# Nanobody variants against a tetratricopeptide repeat protein

The target was a tetratricopeptide repeat protein from Hyphomicrobiales.

Target sequence: MSAFSKTARTLAVLASLTWAGMAAAQTVEVAPGVQVTKKTYSAPINEQPFYGFAEKTPELRATDERFVSALTQAAGTRQRAFEETTLRGWRAIGSGNIAEAAQRFNQAFLLAPEQSGVYHGFAAVVQVRFNDPAFAEELFKIARKQPNPSKNLNADYGRFLLIAKRPGDAQPVLEQAVIDAPNFGDAWSNLAFARIQNGDRAGACTAADEAAKRNPSVNASRDRSPHRAW

Starting nanobody (VHH), numbered sequentially and not by an antibody scheme: QGQLVESGGGLVQPGGSLRLSCADAGSNLAYFRMAWYRQAPGKERELVARINFFGSTNYADFVKGRFTISRDNAKSTLYLQMNSLKPEDTAMYYCARLSVRAGSRRIYWGQGTRVTVSA

In silico complex, binder last:
Amino acid sequence: MSAFSKTARTLAVLASLTWAGMAAAQTVEVAPGVQVTKKTYSAPINEQPFYGFAEKTPELRATDERFVSALTQAAGTRQRAFEETTLRGWRAIGSGNIAEAAQRFNQAFLLAPEQSGVYHGFAAVVQVRFNDPAFAEELFKIARKQPNPSKNLNADYGRFLLIAKRPGDAQPVLEQAVIDAPNFGDAWSNLAFARIQNGDRAGACTAADEAAKRNPSVNASRDRSPHRAW
Amino acid sequence: QGQLVESGGGLVQPGGSLRLSCADAGSNLAYFRMAWYRQAPGKERELVARINFFGSTNYADFVKGRFTISRDNAKSTLYLQMNSLKPEDTAMYYCARLSVRAGSRRIYWGQGTRVTVSA
Repeated sequence: MSAFSKTARTLAVLASLTWAGMAAAQTVEVAPGVQVTKKTYSAPINEQPFYGFAEKTPELRATDERFVSALTQAAGTRQRAFEETTLRGWRAIGSGNIAEAAQRFNQAFLLAPEQSGVYHGFAAVVQVRFNDPAFAEELFKIARKQPNPSKNLNADYGRFLLIAKRPGDAQPVLEQAVIDAPNFGDAWSNLAFARIQNGDRAGACTAADEAAKRNPSVNASRDRSPHRAW
Repeated sequence: QGQLVESGGGLVQPGGSLRLSCADAGSNLAYFRMAWYRQAPGKERELVARINFFGSTNYADFVKGRFTISRDNAKSTLYLQMNSLKPEDTAMYYCARLSVRAGSRRIYWGQGTRVTVSA
């Protein structure tokens, strides 16, 4: 990528007029050492990442503290509260309730703003609800650097890269995904697709065989099961 | 919000065609793995066709080229084009959203649309 794409906040001096209007992206520190682009959407603040970067009144901060205490007490520990809250976020995504998912991941952000699961969850919301692949990828990359990544993270990021038509970038991510979660047949299937698109037919066949061992859904009799996910 | 809604079912003669549609106002279906299932009276629900997030498709053996699953990402709509319909295709047809999350086996069902193929 040219220096032009790297300089979204820099005006061109000798280049075409296409550079003249670029504004510098604002960043916000959302946790110690974690900077994100300040990206907001036309949605309620609790239904977009980081509560839409809204300033909170002392009353709202007190309400957040009471909420965090209640969740922690109900779950027994802050870590368990975080895990349960993120699980509810993922269930909401699966059911198509993406606004609710954003609310759950915002609550996870209150509980543990440093943990990978916050950024992983927000990446999914941004991708599915707001269709903003640039910000979704920023959040995936942060999730990969933060503590306690889900075994599912690299499978989800690799899938994102395939949707973005970037199989060259997806393949090494999906190779790590099958190491992280070797029993996840969908990661193997996506690795096979990436390898085909990159010209590695032998490697694709190997990955497809691994996928079939875990997801034998191509058998017509097993494909008739209503409980089967693909 | 988040509910799959099927349409396009009805009564049709053998050899006829129908196009089923499935929409979800609350999400972009392009980011999900989607499927059509059917359930005939007294039978278990069975897969008809599925499509992944980058467009690869699989069909049940009984389809034999008669049905085509597709989607329009701009409209966030899933389709099943059903041609050369036979009486044994009579069933309740369900749109299904398969899990986005890696490792999940949950299937999220629509309400269904009835297809009846009879002389």

Every structure and binding outcome here was computed, and none was measured.

## Round 1: S56Y

The CDR2 replacement S56Y was predicted to leave binding about the same, and it was not kept. Ser56 had only grazed target Phe193, whereas Tyr56 packed against it in a shifted pose. Pairing two aromatic rings often helps, but here it brought no evident gain.

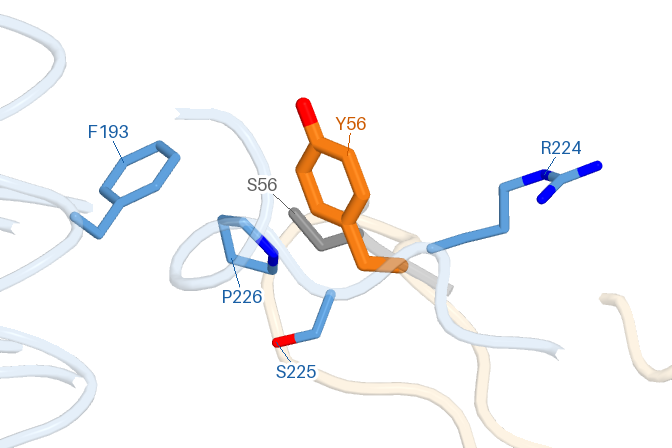
S56Y beside target Phe193, Arg224, Ser225 and Pro226, with the old side chain in gray, the new one in orange and target residues in blue. Dashes in these pictures mark polar contacts in a single prediction; a bond that most other predictions lack is treated as absent in the text.

## Round 2: R97L

R97L, in CDR3, was predicted to weaken binding. In the parent sequence, Arg97 donated a hydrogen bond to the backbone of target Ser95, while the variant could not be placed reliably on the target. A leucine side chain cannot make that bond, so the loop may have lost an anchor. Arg97 stayed.

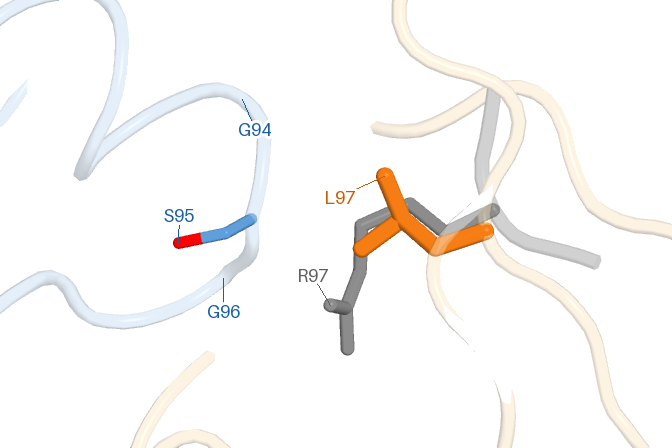
R97L near target Gly94, Ser95 and Gly96.

## Round 3: R97S and R101G

A variant carrying R97S and R101G, both in CDR3, was predicted to bind worse and was set aside. Arg97 had bonded to the target backbone, and Arg101 had packed against target Trp90 and hydrogen-bonded to target Ser150. No dependable pose emerged without them. Serine and glycine probably lacked the reach for these contacts, although the two effects could not be separated.

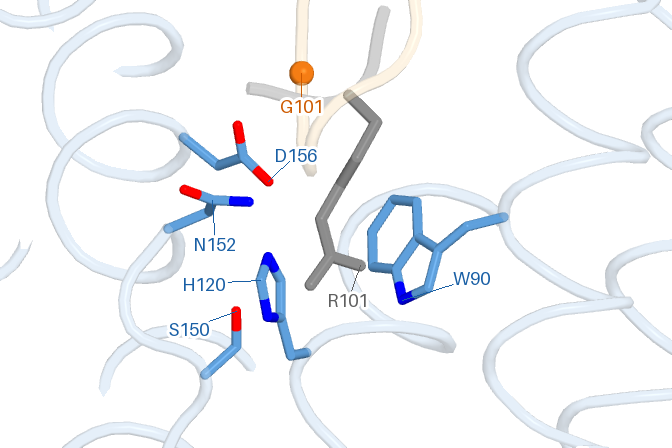
R101G with target Trp90, His120, Ser150, Asn152 and Asp156.

## Round 4: G26H

Predicted binding was essentially unchanged by G26H in CDR1. Both glycine and histidine merely brushed target Gly96 and Ile98, suggesting a peripheral position. Elsewhere, binder Gln1 gained a hydrogen bond to target Asn97 and binder Arg33 met target Trp230, while binder Ala102 stopped packing against target Asn152. The parent sequence was retained.

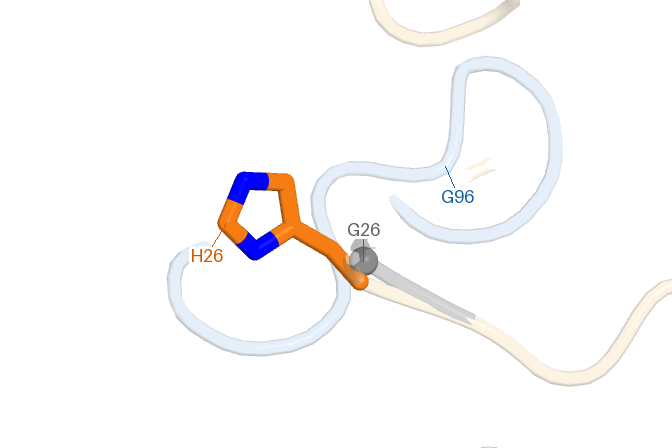
G26H next to target Gly96.

## Round 5: L98A

With L98A in CDR3, the nanobody was predicted to bind about as well as the parent sequence, which stayed in place. Leu98 had made only glancing contact with target Trp230. In the variant, both Ala98 and binder Arg33 packed against that ring. The smaller side chain may have allowed a closer approach, with no net benefit.

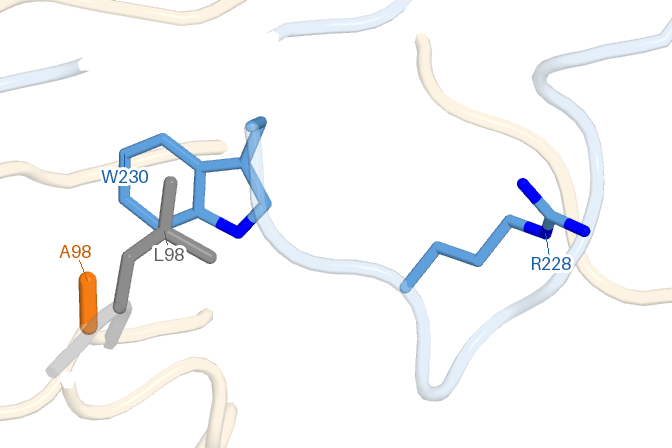
L98A alongside target Arg228 and Trp230.

## Round 6: F32L

The CDR1 replacement F32L was predicted to weaken binding and was dropped. Phe32 had rested against target Val128, and the leucine variant gave no trustworthy pose. The ring may have helped seat this particular parent sequence, but without new contacts to inspect, the cause remained uncertain.

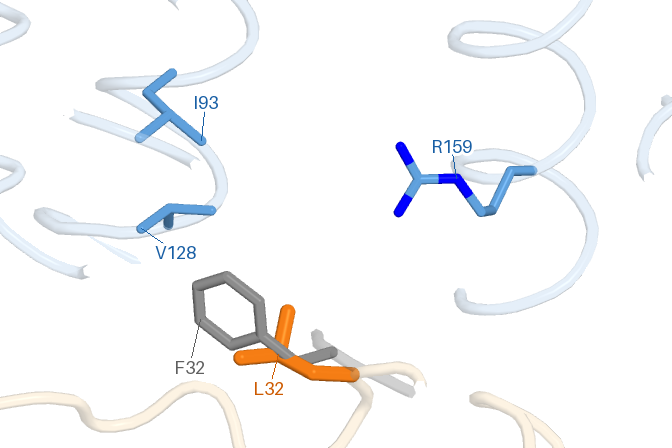
F32L with target Ile93, Val128 and Arg159.

## Round 7: I51E and S56Y

Combining I51E and S56Y in CDR2 gave a variant predicted to bind worse. Ile51 had lightly touched target Trp230, as Ser56 had target Phe193, and the variant's placement was unreliable. Because S56Y alone had been neutral, suspicion fell on I51E. This position usually faces into a nanobody's fold, where a charge could disturb the support for CDR2. Neither replacement was kept.

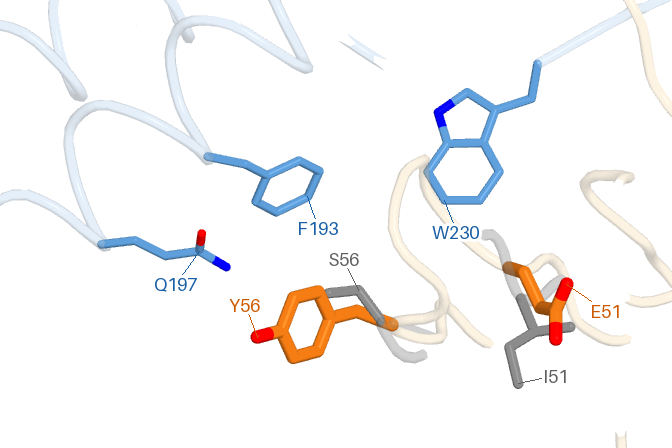
I51E and S56Y laid onto the parent sequence's pose, with target Phe193, Gln197 and Trp230.

## Round 8: A102S

A102S, in CDR3, was predicted to strengthen binding. Ala102 had packed against target Asn152 and Phe184 and used its backbone to hydrogen-bond to Asn152. In a shifted pose, Ser102 kept that bond, added a backbone bond to target Asp156 and packed against target Ala155. Its hydroxyl also bonded to target Asp156 and Arg159. A small group able both to donate and to accept hydrogen bonds plausibly suited this charged patch better than a methyl.

Elsewhere, binder Arg33 packed against target Trp230, binder Asn52 bonded to the backbone of target Ala229, and binder Arg101 bonded to target Asn152. The variant became the parent sequence.

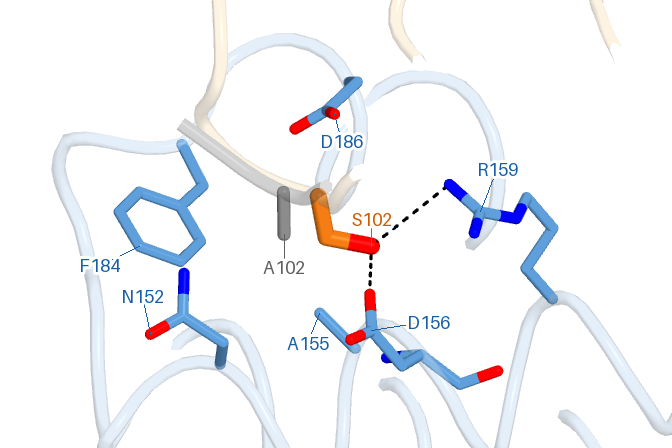
A102S among target Asn152, Ala155, Asp156, Arg159, Phe184 and Asp186.

## Round 9: G103I

The CDR3 variant G103I was predicted to bind worse than the new parent sequence. The backbone of Gly103 had hydrogen-bonded to target Asp186, whereas Ile103 held no lasting contact. As the pose moved, binder Val100 lost its packing against target Ile93 and its backbone bond to target Arg159, although binder Arg101 gained a salt bridge with target Asp156. A branched side chain may have prevented a loop shape that glycine allowed. Gly103 was retained.

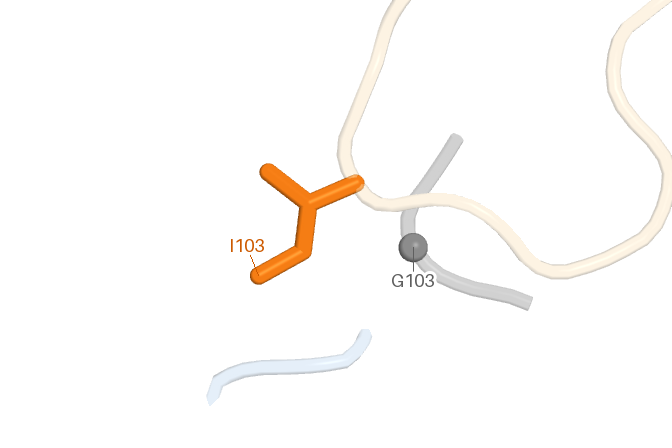
G103I with the old binder laid onto the new pose and no target residue near enough to draw.

## Round 10: I51W

I51W in CDR2 was predicted to weaken binding and was not carried forward. Ile51 had skimmed target Trp230, but Trp51 found no stable partner on the target. The pose changed, binder Asn52 and Leu98 came away from target Trp230, and Asn52 lost its bond to the backbone of target Ala229. Together with round 7, this suggested a structural role for Ile51 that neither charge nor extra bulk could fill.

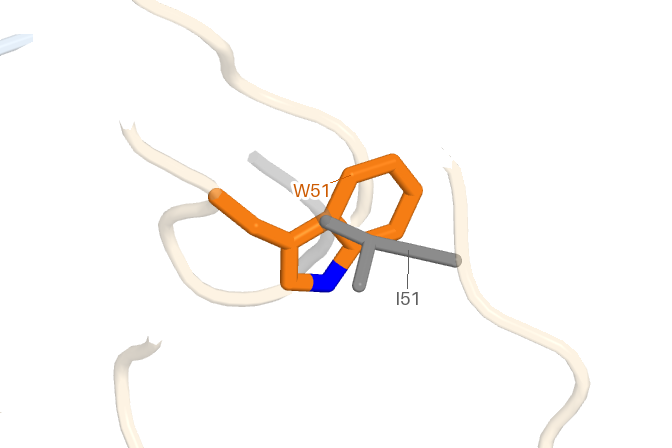
I51W, with no target residue close enough to be shown.

## Round 11: R33K

With R33K in CDR1, the nanobody was predicted to bind far better. Arg33 had formed a salt bridge with target Asp186 and packed against target Trp230, and Lys33 kept only the packing. The pose shifted, bringing binder framework residues Arg45 and Leu47 against target Pro226 and Val218, respectively, while the backbone of binder Ser99 bonded to target Arg159. Binder Arg50 and Asn52 left target Trp230.

The local contacts did not explain so large a gain. Lysine keeps the positive charge with a smaller head group, which may have let the whole nanobody sit more favorably. R33K joined A102S in the parent sequence.

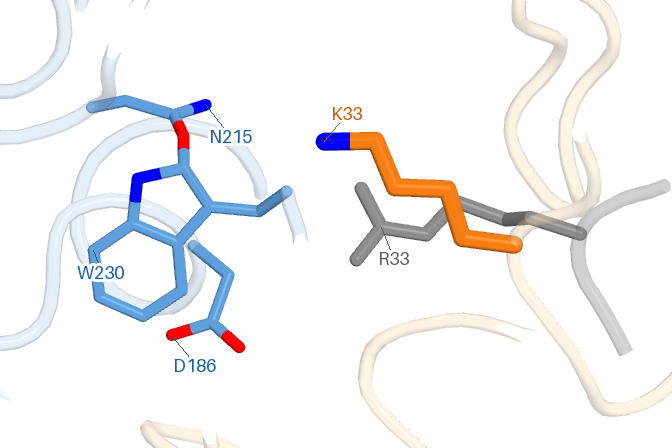
R33K near target Asp186, Asn215 and Trp230.

## Round 12: R106T

The CDR3 replacement R106T was predicted to weaken binding sharply. Arg106 had packed against target Arg91 despite their like charges, while Thr106 made no consistent contact. Binder Ser99 lost its backbone bond to target Arg159, and binder Ser102 lost its packing against target Ala155 and its side-chain bond to target Asp156. Arginines can stack through their flat guanidinium groups, so the packing may have outweighed any repulsion and steadied the loop. Arg106 stayed.

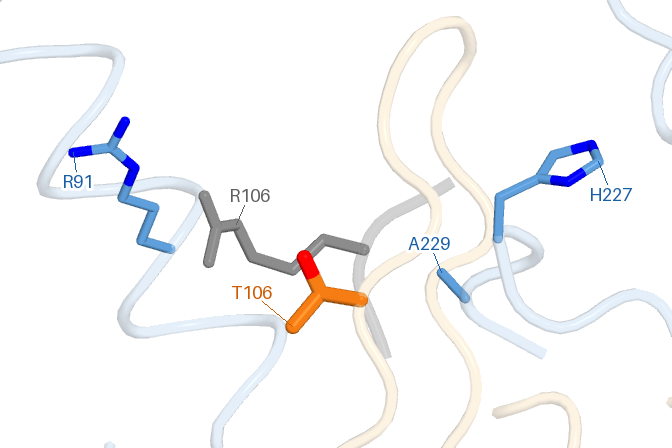
R106T with target Arg91, His227 and Ala229.

## Round 13: R101F and I107P

Made together in CDR3, R101F and I107P yielded a variant predicted to bind far worse. Arg101 had packed against target Trp90 and Asn152, whereas Phe101, in an altered pose, lay against target Trp90, Ile93, Ala124, Val128, Asp156 and Arg159. Ile107 had rested on target His227, Arg228 and Ala229, and Pro107 maintained none of this. Covering charged target residues with a nonpolar ring could have been costly, as could constraining the loop with proline. This round could not apportion the loss, and both replacements were discarded.

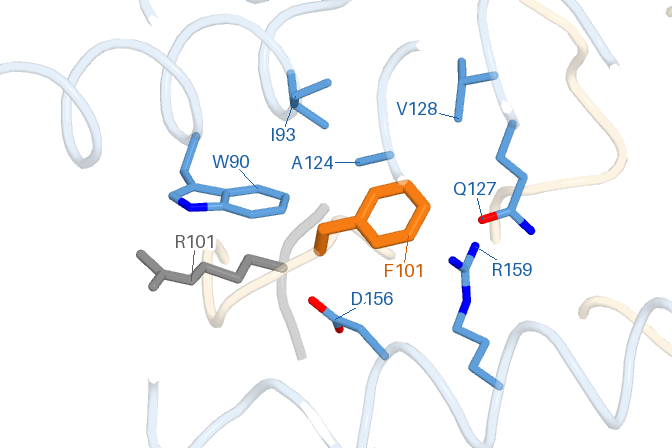
R101F among target Trp90, Ile93, Ala124, Val128, Asp156 and Arg159.

## Round 14: Y31T

Y31T, in CDR1, was predicted to weaken binding greatly. Tyr31 had packed against target Gln127, Val128 and Ile163 and hydrogen-bonded to target Asn131. Thr31 still met Gln127 and Ile163 and bonded through its backbone to target Arg159, but it reached neither Val128 nor Asn131. Binder Val100 also lost contact with target Ile93 and Gly94. The long, hydroxyl-tipped ring seemed to span this mixed polar and nonpolar surface as threonine could not, and Tyr31 was retained.

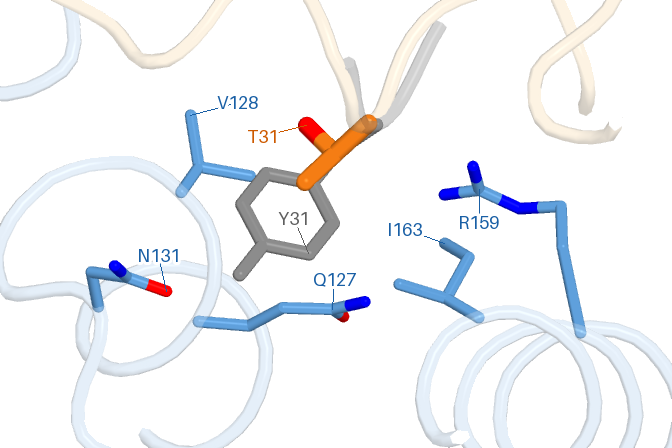
Y31T beside target Gln127, Val128, Asn131, Arg159 and Ile163.

## Round 15: S102G

The nanobody was predicted to bind worse with S102G in CDR3. Ser102 had hydrogen-bonded to target Asn152 and Asp156 and packed against target Ala155, while Gly102 scarcely reached Asn152. Binder Arg97 also lost its hold on target Gly94. Serine had now outperformed both alanine and glycine, supporting the inference that its hydroxyl mattered, and it remained in the parent sequence.

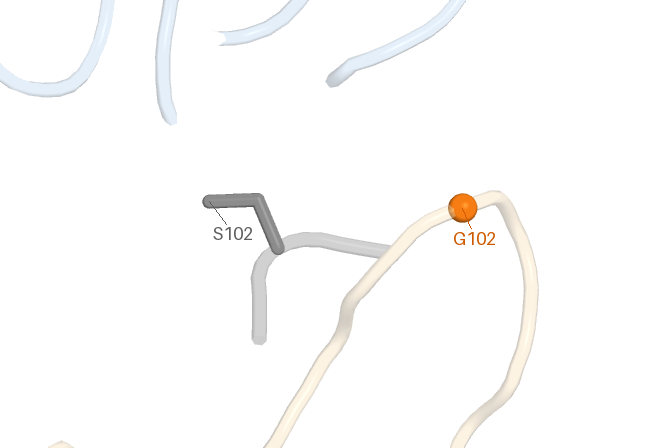
S102G with the old binder laid onto the new pose and no target residue within drawing range.

## Round 16: F32I and Y59L

Pairing F32I in CDR1 with Y59L in CDR2 was predicted to strengthen binding. Phe32 had packed against target Ile93 and Val128, yet Ile32 had no persistent contact. Tyr59 and Leu59 both only grazed target Val218. Elsewhere, binder Lys33 gained packing and a salt bridge with target Asp186, binder Ser27 moved from target Ile98 to Gly96, and binder Tyr31 left target Gln127 and Val128.

These contacts did not readily explain the gain, since the same salt bridge had appeared in rounds 12 to 15, and neither replacement was tested alone. The contrast with F32L might have reflected side-chain shape, the accompanying Y59L or the different parent sequence. Both replacements were carried forward.

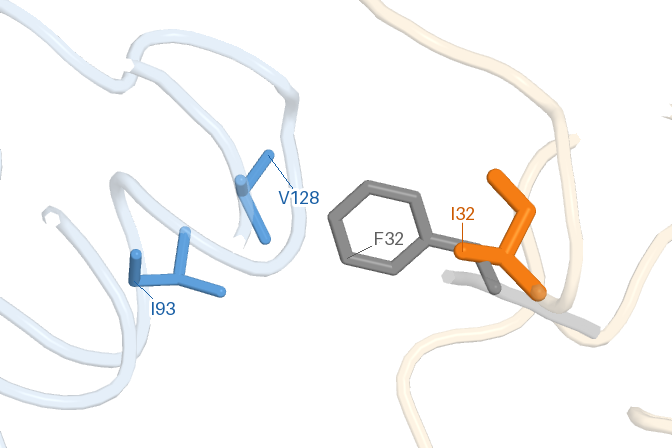
F32I near target Ile93 and Val128.

## Round 17: R101F

On its own, R101F in CDR3 was predicted to weaken binding by a large margin, and it was rejected. Arg101 had packed against target Trp90 and Asn152 and formed a salt bridge with target Asp156. Phe101 again lay against target Trp90, Ile93, Ala124, Val128, Asp156 and Arg159, and the pose shifted, costing binder Gly2 its backbone bond to target Asn97. R101F was thus damaging even without I107P. Broader packing apparently could not substitute for a side chain that both lay against the tryptophan and satisfied its polar neighbors.

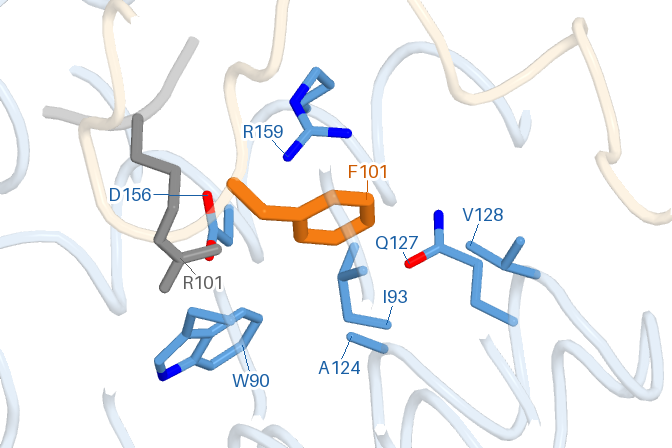
R101F with the old binder laid onto the new pose, near target Trp90, Ile93, Val128, Asp156 and Arg159.

## The resulting design

The best design came from round 16 and carried F32I, R33K, Y59L and A102S. It was predicted to bind far better than the starting nanobody, and its interface was modelled with confidence.

Final sequence: QGQLVESGGGLVQPGGSLRLSCADAGSNLAYIKMAWYRQAPGKERELVARINFFGSTNLADFVKGRFTISRDNAKSTLYLQMNSLKPEDTAMYYCARLSVRSGSRRIYWGQGTRVTVSA

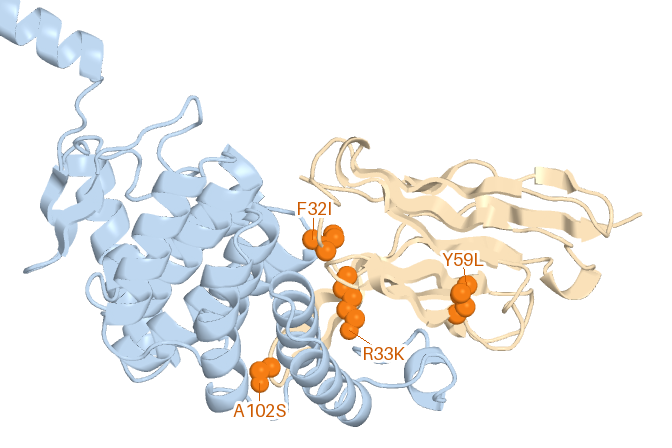
The whole final complex, with the target in pale blue, the binder in pale orange and side chains that differ from the start as orange spheres.

## What the predictions favored

CDR3 carried much of the interface. The predictions favored binder Arg97 for bonding to the target backbone around Ile93 to Ser95, Arg101 for engaging target Trp90 and Asp156, and Arg106 for packing against target Arg91. They preferred a small polar serine at binder position 102, although its side-chain bonds were absent from the final model, and a flexible glycine at 103.

In CDR1, they favored tyrosine over threonine at 31, against target Ile163, and lysine over arginine at 33, beside target Asp186 and Trp230. Binder Ile32 and Leu59 were supported only as a pair. Binder Phe54 covered target Leu162, Ile163 and Phe193, and the nanobody framework met target Val218 and Pro226, but the binder residues involved were never replaced.

The predictions argued against shortening the tested CDR3 arginines, trading binder Arg101 for phenylalanine, or putting bulk, and probably charge, at binder position 51. Single replacements at binder positions 26, 56 and 98 made little difference. Overall, they favored long cationic side chains and well-placed polar groups over added nonpolar contact.